Q: What is the target, and where is its site?

A: It is the flagellar biosynthesis protein FlgN from Pseudoalteromonas. The site is a long, mostly helical surface mixing hydrophobic and polar side chains.

Q: The target sequence is: MDDLANVSHVIDLLNEQKGNLAQLSLVLTNELAAISSRNADSLTDSATTKLDILKKVQNVDKRLAHYGLAKMIQSVTEVDELIKEVKDELAACQKQNDINAHAAHQTHVAVNKVKDILLGSKLSLTYDKKGAATGNSTLGKGIKA

The starting design, an 89-residue minibinder, is: MDKKSEKRIKEFIKEFEKQIKEEEKIIKELEEIQKNPPNDEETRKDLLLTIHLFAASIEQNKTLLNFLAILNGDDEDSEKKKKIIKKKK

A model of the two together, with the target as the first chain:
């Protein structure tokens, strides 16, 4: 494979990855809305879409790993400029995901609700674990903001 | 590689690693509770949804961290990675 074909393939892959990251950023914005509304179907759809995009990212990663980008960055201006653009998209995704994770934590959906369930389950464990819980638990409520 | 680029790369790696560490702690707690799930159907659904959310977020952060390593071009040369990773050990 000659060097010109390799540079062309890398540029195509980096542009594909830039598009994948832009789509991931959109999914992350929708995810934040779904977290805020506590809409389980919207959250499931967002997570499924995110994983599909991540498969595309991983596929491009595998293809890029064949090319030795360090040498191309030093010698090909177009690749260097495109990597800067891709790093900007990476930063946007990282920042939005951090926002989403903090929003999920602040609504107490994950940690506080399941810790209350664990404590309730321990109190109810005086019955056989095969039987239904008979405790008068309030853990059946959804998590409120 | 100039000093501004190295600083920006270190910041990205630090933020991804911080998020992964925090989210792995949360998912570990959630998975422990899943071993004895509550009887209430709404609470079981919320638990599974929350596990799915954080699992997808962990996968995202690990995937993007790997992509960042590829962009640096230093995966096969471990000198810069050793300097960054030393702090974790």
């Amino acid at each position: 494979m000659d060097d010109l074909a390799n540079v062309s393939h890398v540029i195509d892959l980096l542009n594909e990855q830039k598009g994948n990251l832009a789509q991931l950023s959109l999914v992350l914005t929708n995810e934040l809305a779904a977290i805020s509304s506590r809409n389980a179907d919207s959250l499931t759809d967002s997570a499924t879409t995110k994983l599909d995009i991540l498969k595309k990212v991983q596929n491009v990663d595998k293809r890029l790993a064949h090319y030795g980008l360090a040498k191309m960055i030093q010698s090909v201006t177009e690749v260097d400029e495109l990597i800067k653009e891709v790093k900007d998209e990476l930063a946007a995704c990282q920042k939005q995901n951090d926002i989403n994770a903090h929003a999920a934590h602040q609504t107490h959906v994950a940690v506080n609700k399941v810790k209350d369930i664990l404590l309730g389950s321990k109190l109810s464990l005086t019955y056989d674990k095969k039987g239904a819980a008979t405790g008068n638990s309030t853990l059946g409520k959804g998590i409120k903001a | 590689m100039d000093k501004k680029s190295e600083k920006r790369i270190k910041e990205f790696i630090k933020e991804f690693e911080k998020q992964i560490k925090e989210e792995e702690k949360i998912i570990k707690e959630l998975e422990e509770i899943q071993k004895n799930p509550p009887n209430d159907e709404e609470t079981r659904k919320d638990l599974l949804l929350t596990i799915h959310l954080f699992a997808a977020s962990i996968e995202q952060n690990k995937t993007l961290l790997n992509f960042l390593a590829i962009l640096n071009g230093d995966d096969e040369d471990s000198e810069k990675k050793k300097k960054i990773i030393k702090k974790k050990k």

How do they meet?

A: The binder's first two helices lie along the site. All structures and binding effects here come from computation rather than measurement.

Q: What does Phe16→Arg, in the binder's first helix, do?

A: It ranks worse. Arg keeps Phe's contact with target Gln94 and adds a salt bridge to target Asp98, but the pose shifts. An exposed charge pair may not repay the loss of the ring.

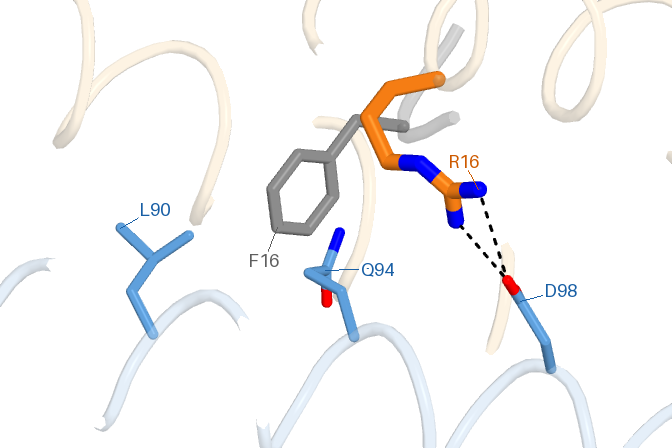
Phe16→Arg near target Leu90, Gln94 and Asp98, with the old side chain gray, the new orange and target residues blue. Each close-up shows one of several predicted models, with close polar atoms joined by dashes; a bond that most other predictions lack is treated as absent in the text.

Q: And Leu53→Lys with Leu71→Tyr, both in the second helix?

A: Predicted affinity decreases sharply, and the binder cannot be placed reliably. Leu53 lies against target Glu31 and Ile35, and Leu71 against target Ile83 and Lys87. Either added charge or added bulk could spoil a hydrophobic contact.

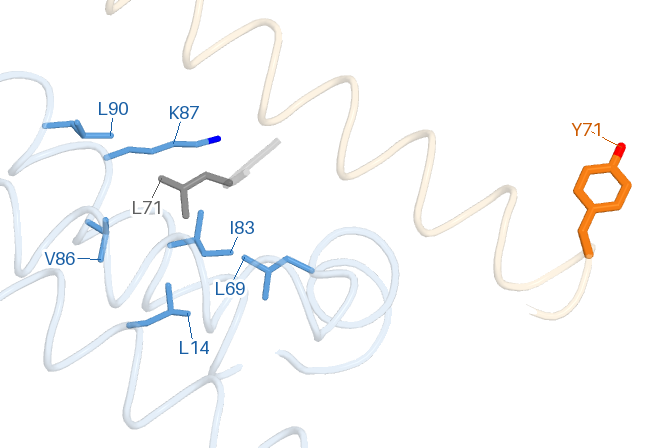
Leu71→Tyr, overlaid on the earlier pose, near target Ile83, Val86 and Lys87.

Q: What about Thr63→Asn in that helix?

A: It ranks far worse, with no dependable pose. Thr63 touches target Leu54 and Val57 while hydrogen-bonding to target Gln58. Asn can hydrogen-bond too, but lacks the methyl group that probably suits those nonpolar neighbors.

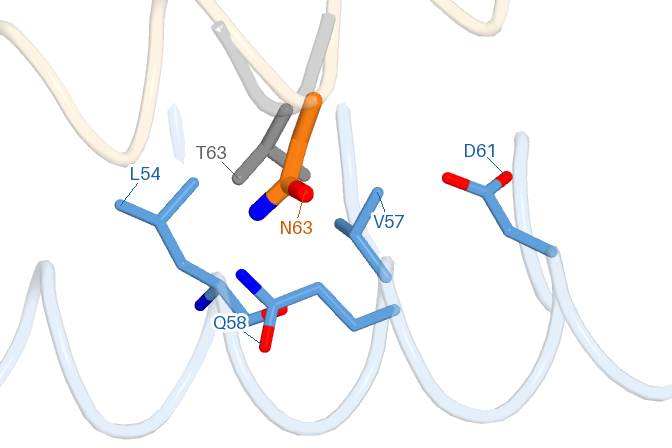
Thr63→Asn, overlaid on the earlier pose, near target Leu54, Val57 and Gln58.

Q: One turn along, how does Phe67→Tyr fare?

A: A much weaker binder is expected, its placement uncertain. Phe67 sits among target Gln17, Leu21, Asp61, Leu64, Val86 and Leu90. This largely hydrophobic pocket may have no room for a hydroxyl.

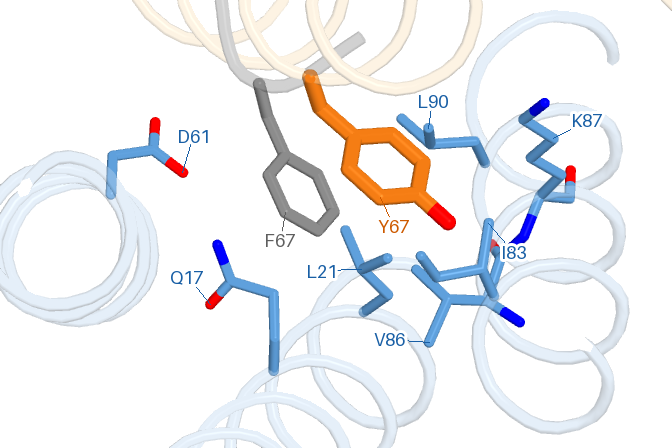
Phe67→Tyr, overlaid on the earlier pose, near target Gln17, Leu21, Val86 and Leu90.

Q: What comes of Glu59→Asp with Leu71→Gly?

A: The pair is far inferior by the score and yields no trustworthy pose. Glu59 touches target Leu51 and Leu54 and hydrogen-bonds to target Gln58, which the shorter Asp may not reach. Gly removes the side chain facing target Ile83 and tends to loosen helices. Either swap could be responsible.

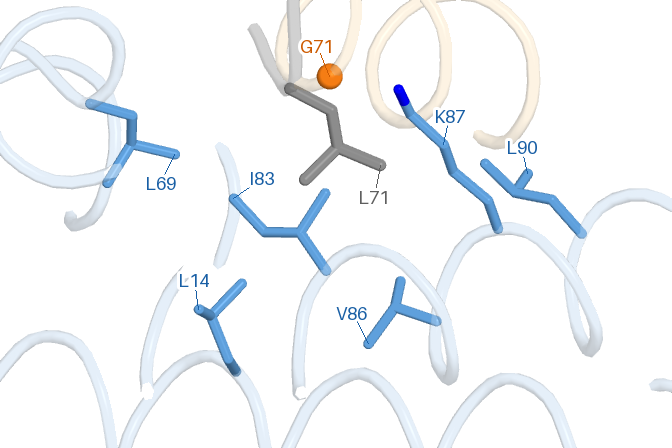
Leu71→Gly, overlaid on the earlier pose, near target Ile83, Val86 and Lys87.

Q: And Asp40→Met, in a binder loop?

A: It ranks worse. Neither residue touches the target consistently, and binder Leu53 even gains target Leu43, so the contacts do not explain the drop.

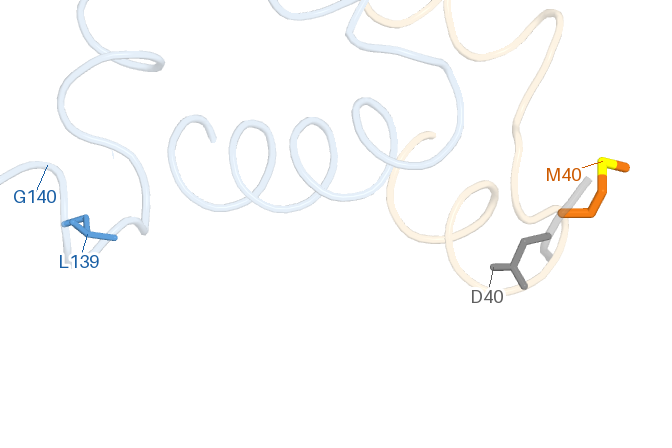
Asp40→Met, shown with target Leu139 and Gly140.

Q: What does Ile70→Pro do in the second helix?

A: It is expected to reduce affinity greatly, and the pose becomes unreliable. Ile70 rests against target Asp61. Pro cannot donate a backbone hydrogen bond, so it probably distorts the helix.

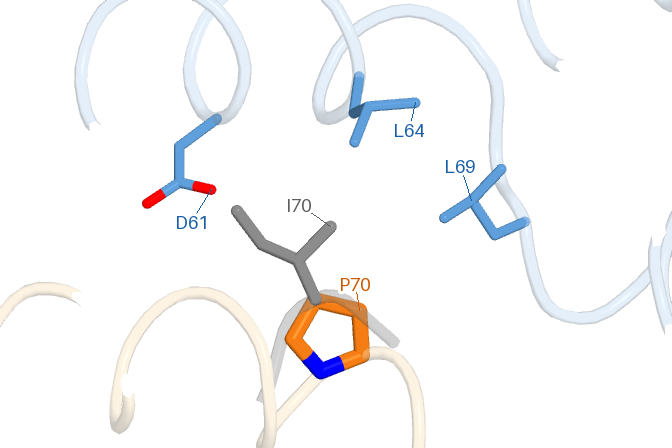
Ile70→Pro, overlaid on the earlier pose, near target Asp61, Leu64 and Leu69.

Q: How about Phe12→Trp in the first helix?

A: Predicted affinity increases, and this becomes the running best. Phe touches target Ala91, while Trp also covers target Lys87 and Leu90 and hydrogen-bonds to target Gln94. A broader ring with an NH group seems to suit this partly polar patch.

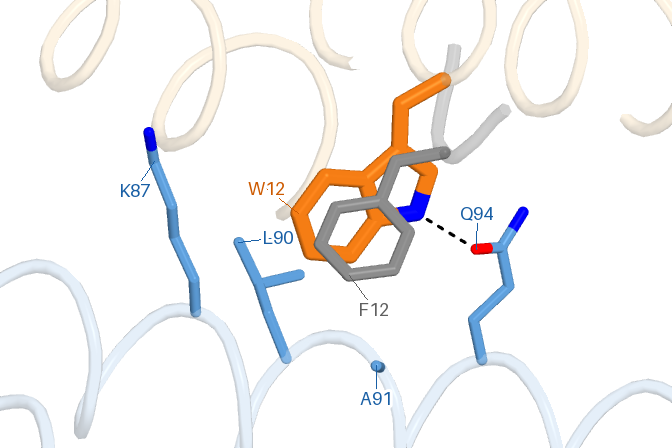
Phe12→Trp near target Lys87, Leu90, Ala91 and Gln94.

Q: With Trp12 kept, what about Asp46→Phe and Leu47→Ile in the second helix?

A: Together they rank worse. Asp46 gives up its salt bridge to target Arg38, and in a shifted pose Phe meets target Leu64, Leu69, Ile83 and Val86. Binder position 47 moves from grazing target Val111 to touching target Ala65. The new hydrophobic contacts apparently do not compensate.

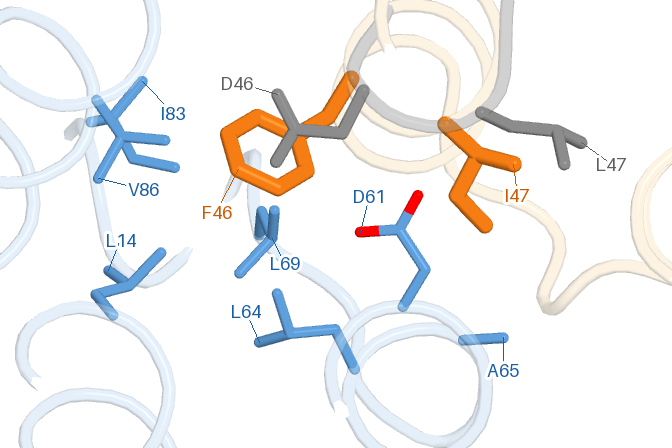
Asp46→Phe and Leu47→Ile, with the binders superimposed, near target Leu64, Ala65, Leu69 and Ile83.

Q: And Glu32→Thr in the first helix?

A: The ranking is about the same, so Glu stays. Neither side chain has a lasting target contact. Binder Ile26 and Phe54 pick up target His105, without evident benefit.

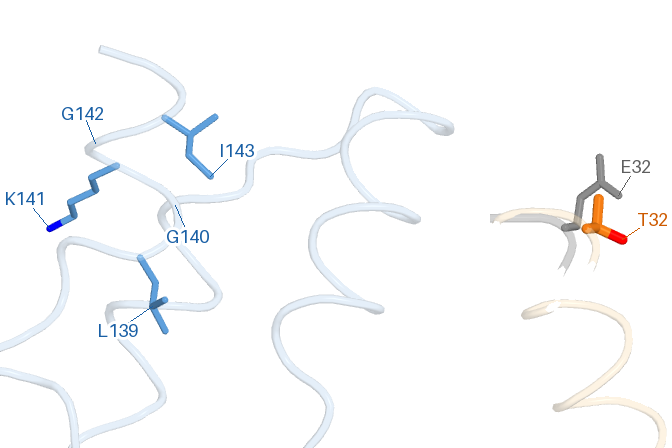
Glu32→Thr, shown with target Leu139 through Ile143.

Q: What happens with Phe67→Pro?

A: It is far inferior by the score, with no reliable placement. Pro would remove the ring from target Gln17, Leu21, Asp61 and Val86, and probably bend the helix too.

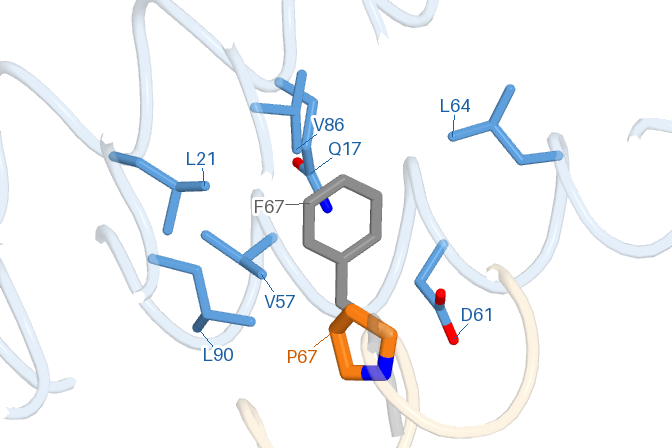
Phe67→Pro near target Gln17, Leu21, Asp61 and Val86.

Q: And Phe67→Leu?

A: This is expected to be a stronger binder and becomes the running best. Leu keeps target Gln17, Leu21 and Asp61, and trades target Val86 for Leu90. The first helix's contacts also rearrange, with binder Ile33 leaving target Lys115. A smaller, helix-friendly hydrophobe may fit this pocket more comfortably than a ring.

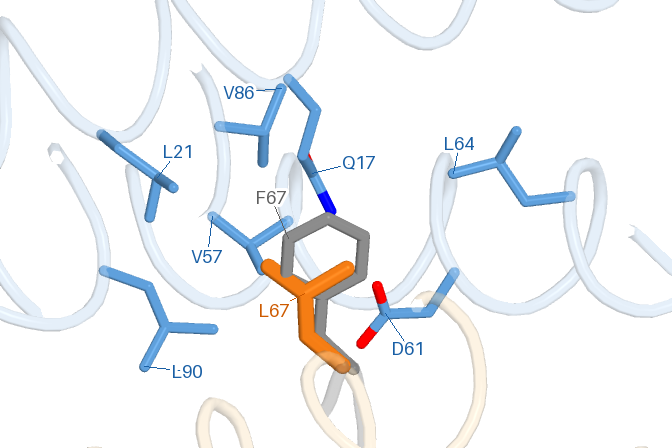
Phe67→Leu near target Gln17, Leu21, Asp61, Val86 and Leu90.

Q: On the Trp12, Leu67 design, what do Ser57→Phe in the second helix and Asp77→Ile in the third do?

A: Predicted affinity hardly changes, and neither is kept. Ser57 hydrogen-bonds to target Asn97. Phe holds that residue through its backbone and adds contact with target Asn100, Ala101 and Ala104, though binder Leu67 loses target Leu21. Position 77 makes no steady contact either way.

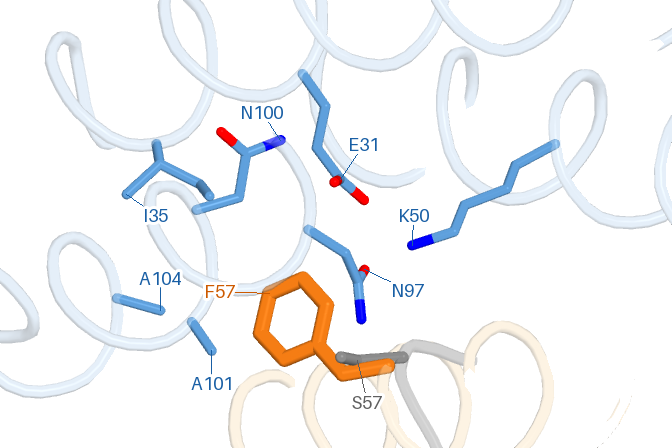
Ser57→Phe near target Asn97, Asn100, Ala101 and Ala104.

Q: What about Asp46→Phe alone?

A: It ranks far worse. In the running best, Asp46 hydrogen-bonds to target His108. Phe instead joins target Leu14, Leu64, Leu69, Ile83, Val86 and Lys87 in a different pose. Both trials with Phe46 move the binder, suggesting that Asp helps keep it aligned.

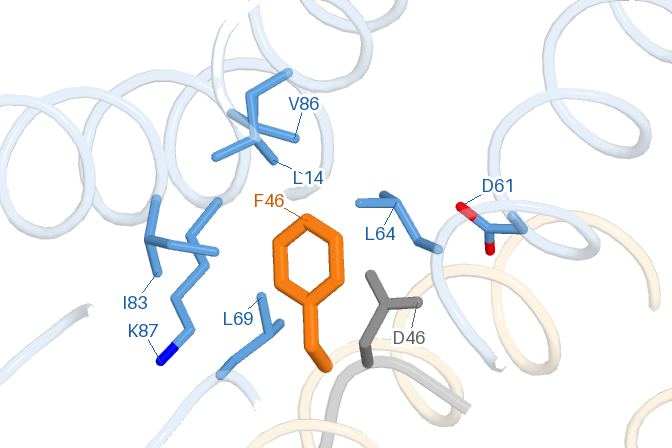
Asp46→Phe, with the binders superimposed, near target Leu14, Leu64, Leu69 and Ile83.

Q: How does Phe16→Leu fare?

A: It is expected to reduce affinity. Phe16 now spans target Leu90 and Gln94, whereas Leu reaches only Gln94. With Arg also ranking worse here, the ring's broad face seems to matter.

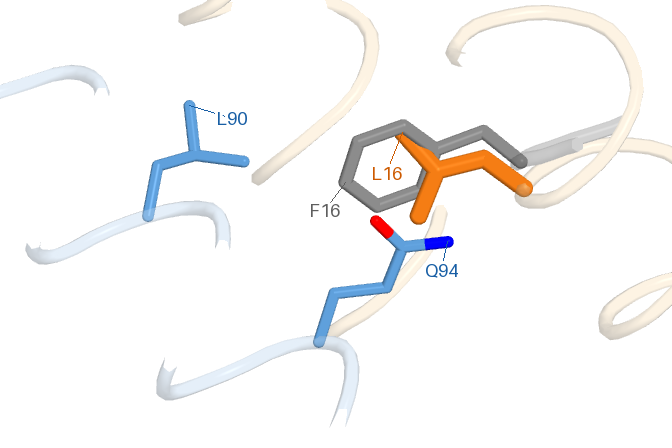
Phe16→Leu near target Leu90 and Gln94.

Q: And Ser57→Ala?

A: It ranks about level, and Ser stays. Ala still hydrogen-bonds to target Asn97 through its backbone, which may be why the hydroxyl appears dispensable.

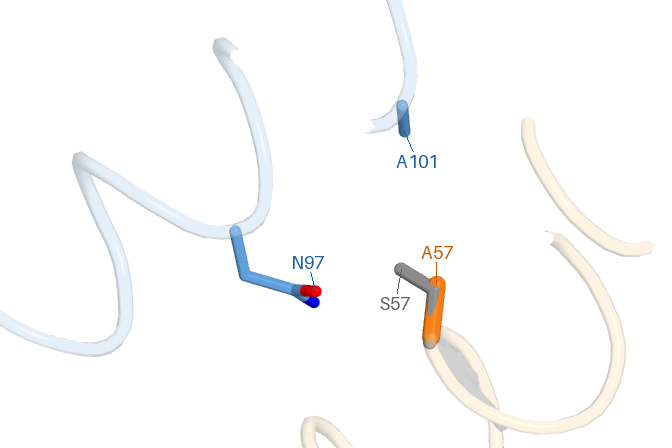
Ser57→Ala near target Asn97 and Ala101.

Q: What comes of Ile33→Glu in the first helix with Gln60→Ile in the second?

A: The pair is superior by the score and becomes the running best. Ile33 has no steady partner by now, while Glu hydrogen-bonds to target His108 and Asn112. At binder position 60, Ile keeps target Leu24, Leu54 and Asn97 and gains Lys50, giving up Leu28 and a hydrogen bond to the Cys93 backbone. Each side chain plausibly suits its surroundings, one polar and one leucine-rich, but the credit cannot be divided.

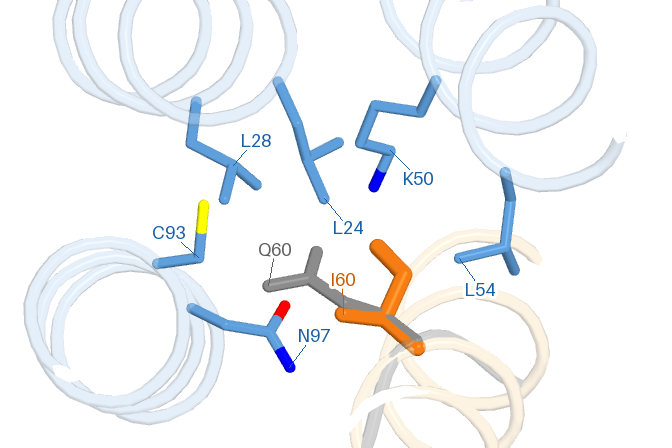
Gln60→Ile near target Leu24, Leu28, Lys50, Leu54, Cys93 and Asn97.

Q: With those kept, what does Ala56→Gln do in the second helix?

A: Predicted affinity is essentially unchanged, so Ala stays. Ala only brushes target Lys50 and Leu51, while Gln hydrogen-bonds to target Lys50 and the backbone of target Ala47. Those bonds may merely replace bonds to water.

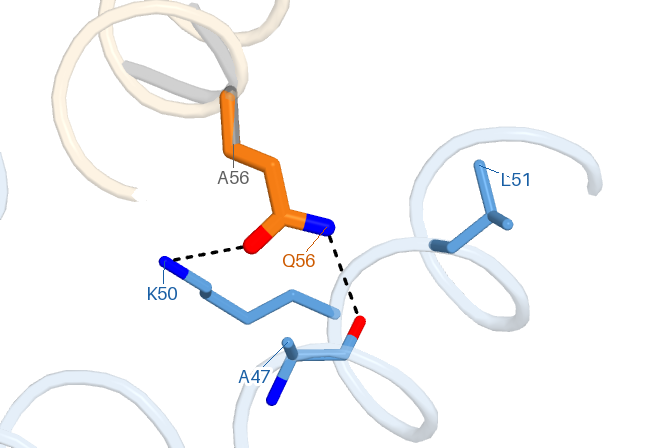
Ala56→Gln near target Ala47, Lys50 and Leu51.

Q: Which design is best overall?

A: The one carrying Phe12→Trp, Ile33→Glu, Gln60→Ile and Phe67→Leu. It ranks far better than the start, with a confidently predicted interface.

Its sequence is: MDKKSEKRIKEWIKEFEKQIKEEEKIIKELEEEQKNPPNDEETRKDLLLTIHLFAASIEINKTLLNLLAILNGDDEDSEKKKKIIKKKK

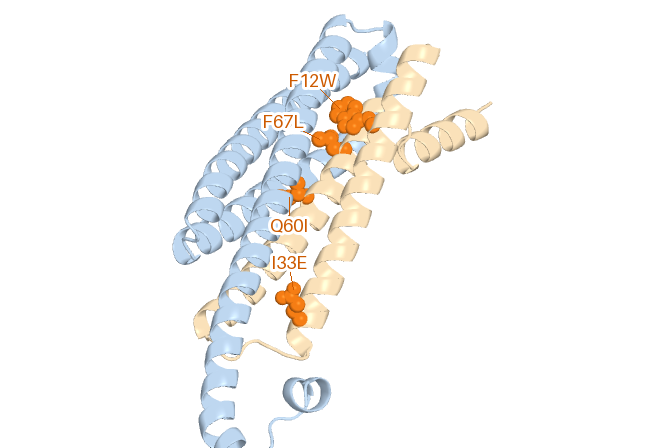
The final complex, target pale blue and binder pale orange, with side chains that differ from the start as orange spheres.

Q: What does this target want from a binder?

A: The predictions favor a largely hydrophobic second helix: Leu67 in the pocket by target Leu21 and Leu90, and Thr63 beside target Leu54 and Gln58. Leu53, Ile60 and Leu71 extend that face, though each was changed only in a pair. On the first helix, they favor aromatic Trp12 and Phe16 over target Leu90 and Gln94. Near target Arg38, His108 and Asn112, they favor acidic side chains: Asp46 and possibly Glu33.

They disfavor proline at binder positions 67 and 70, Tyr at 67, Asn at 63, Phe at 46, Met at 40, and Arg or Leu at 16. Binder positions 32, 56 and 57 tolerate the swaps tried, and extra contacts alone do not guarantee higher predicted affinity.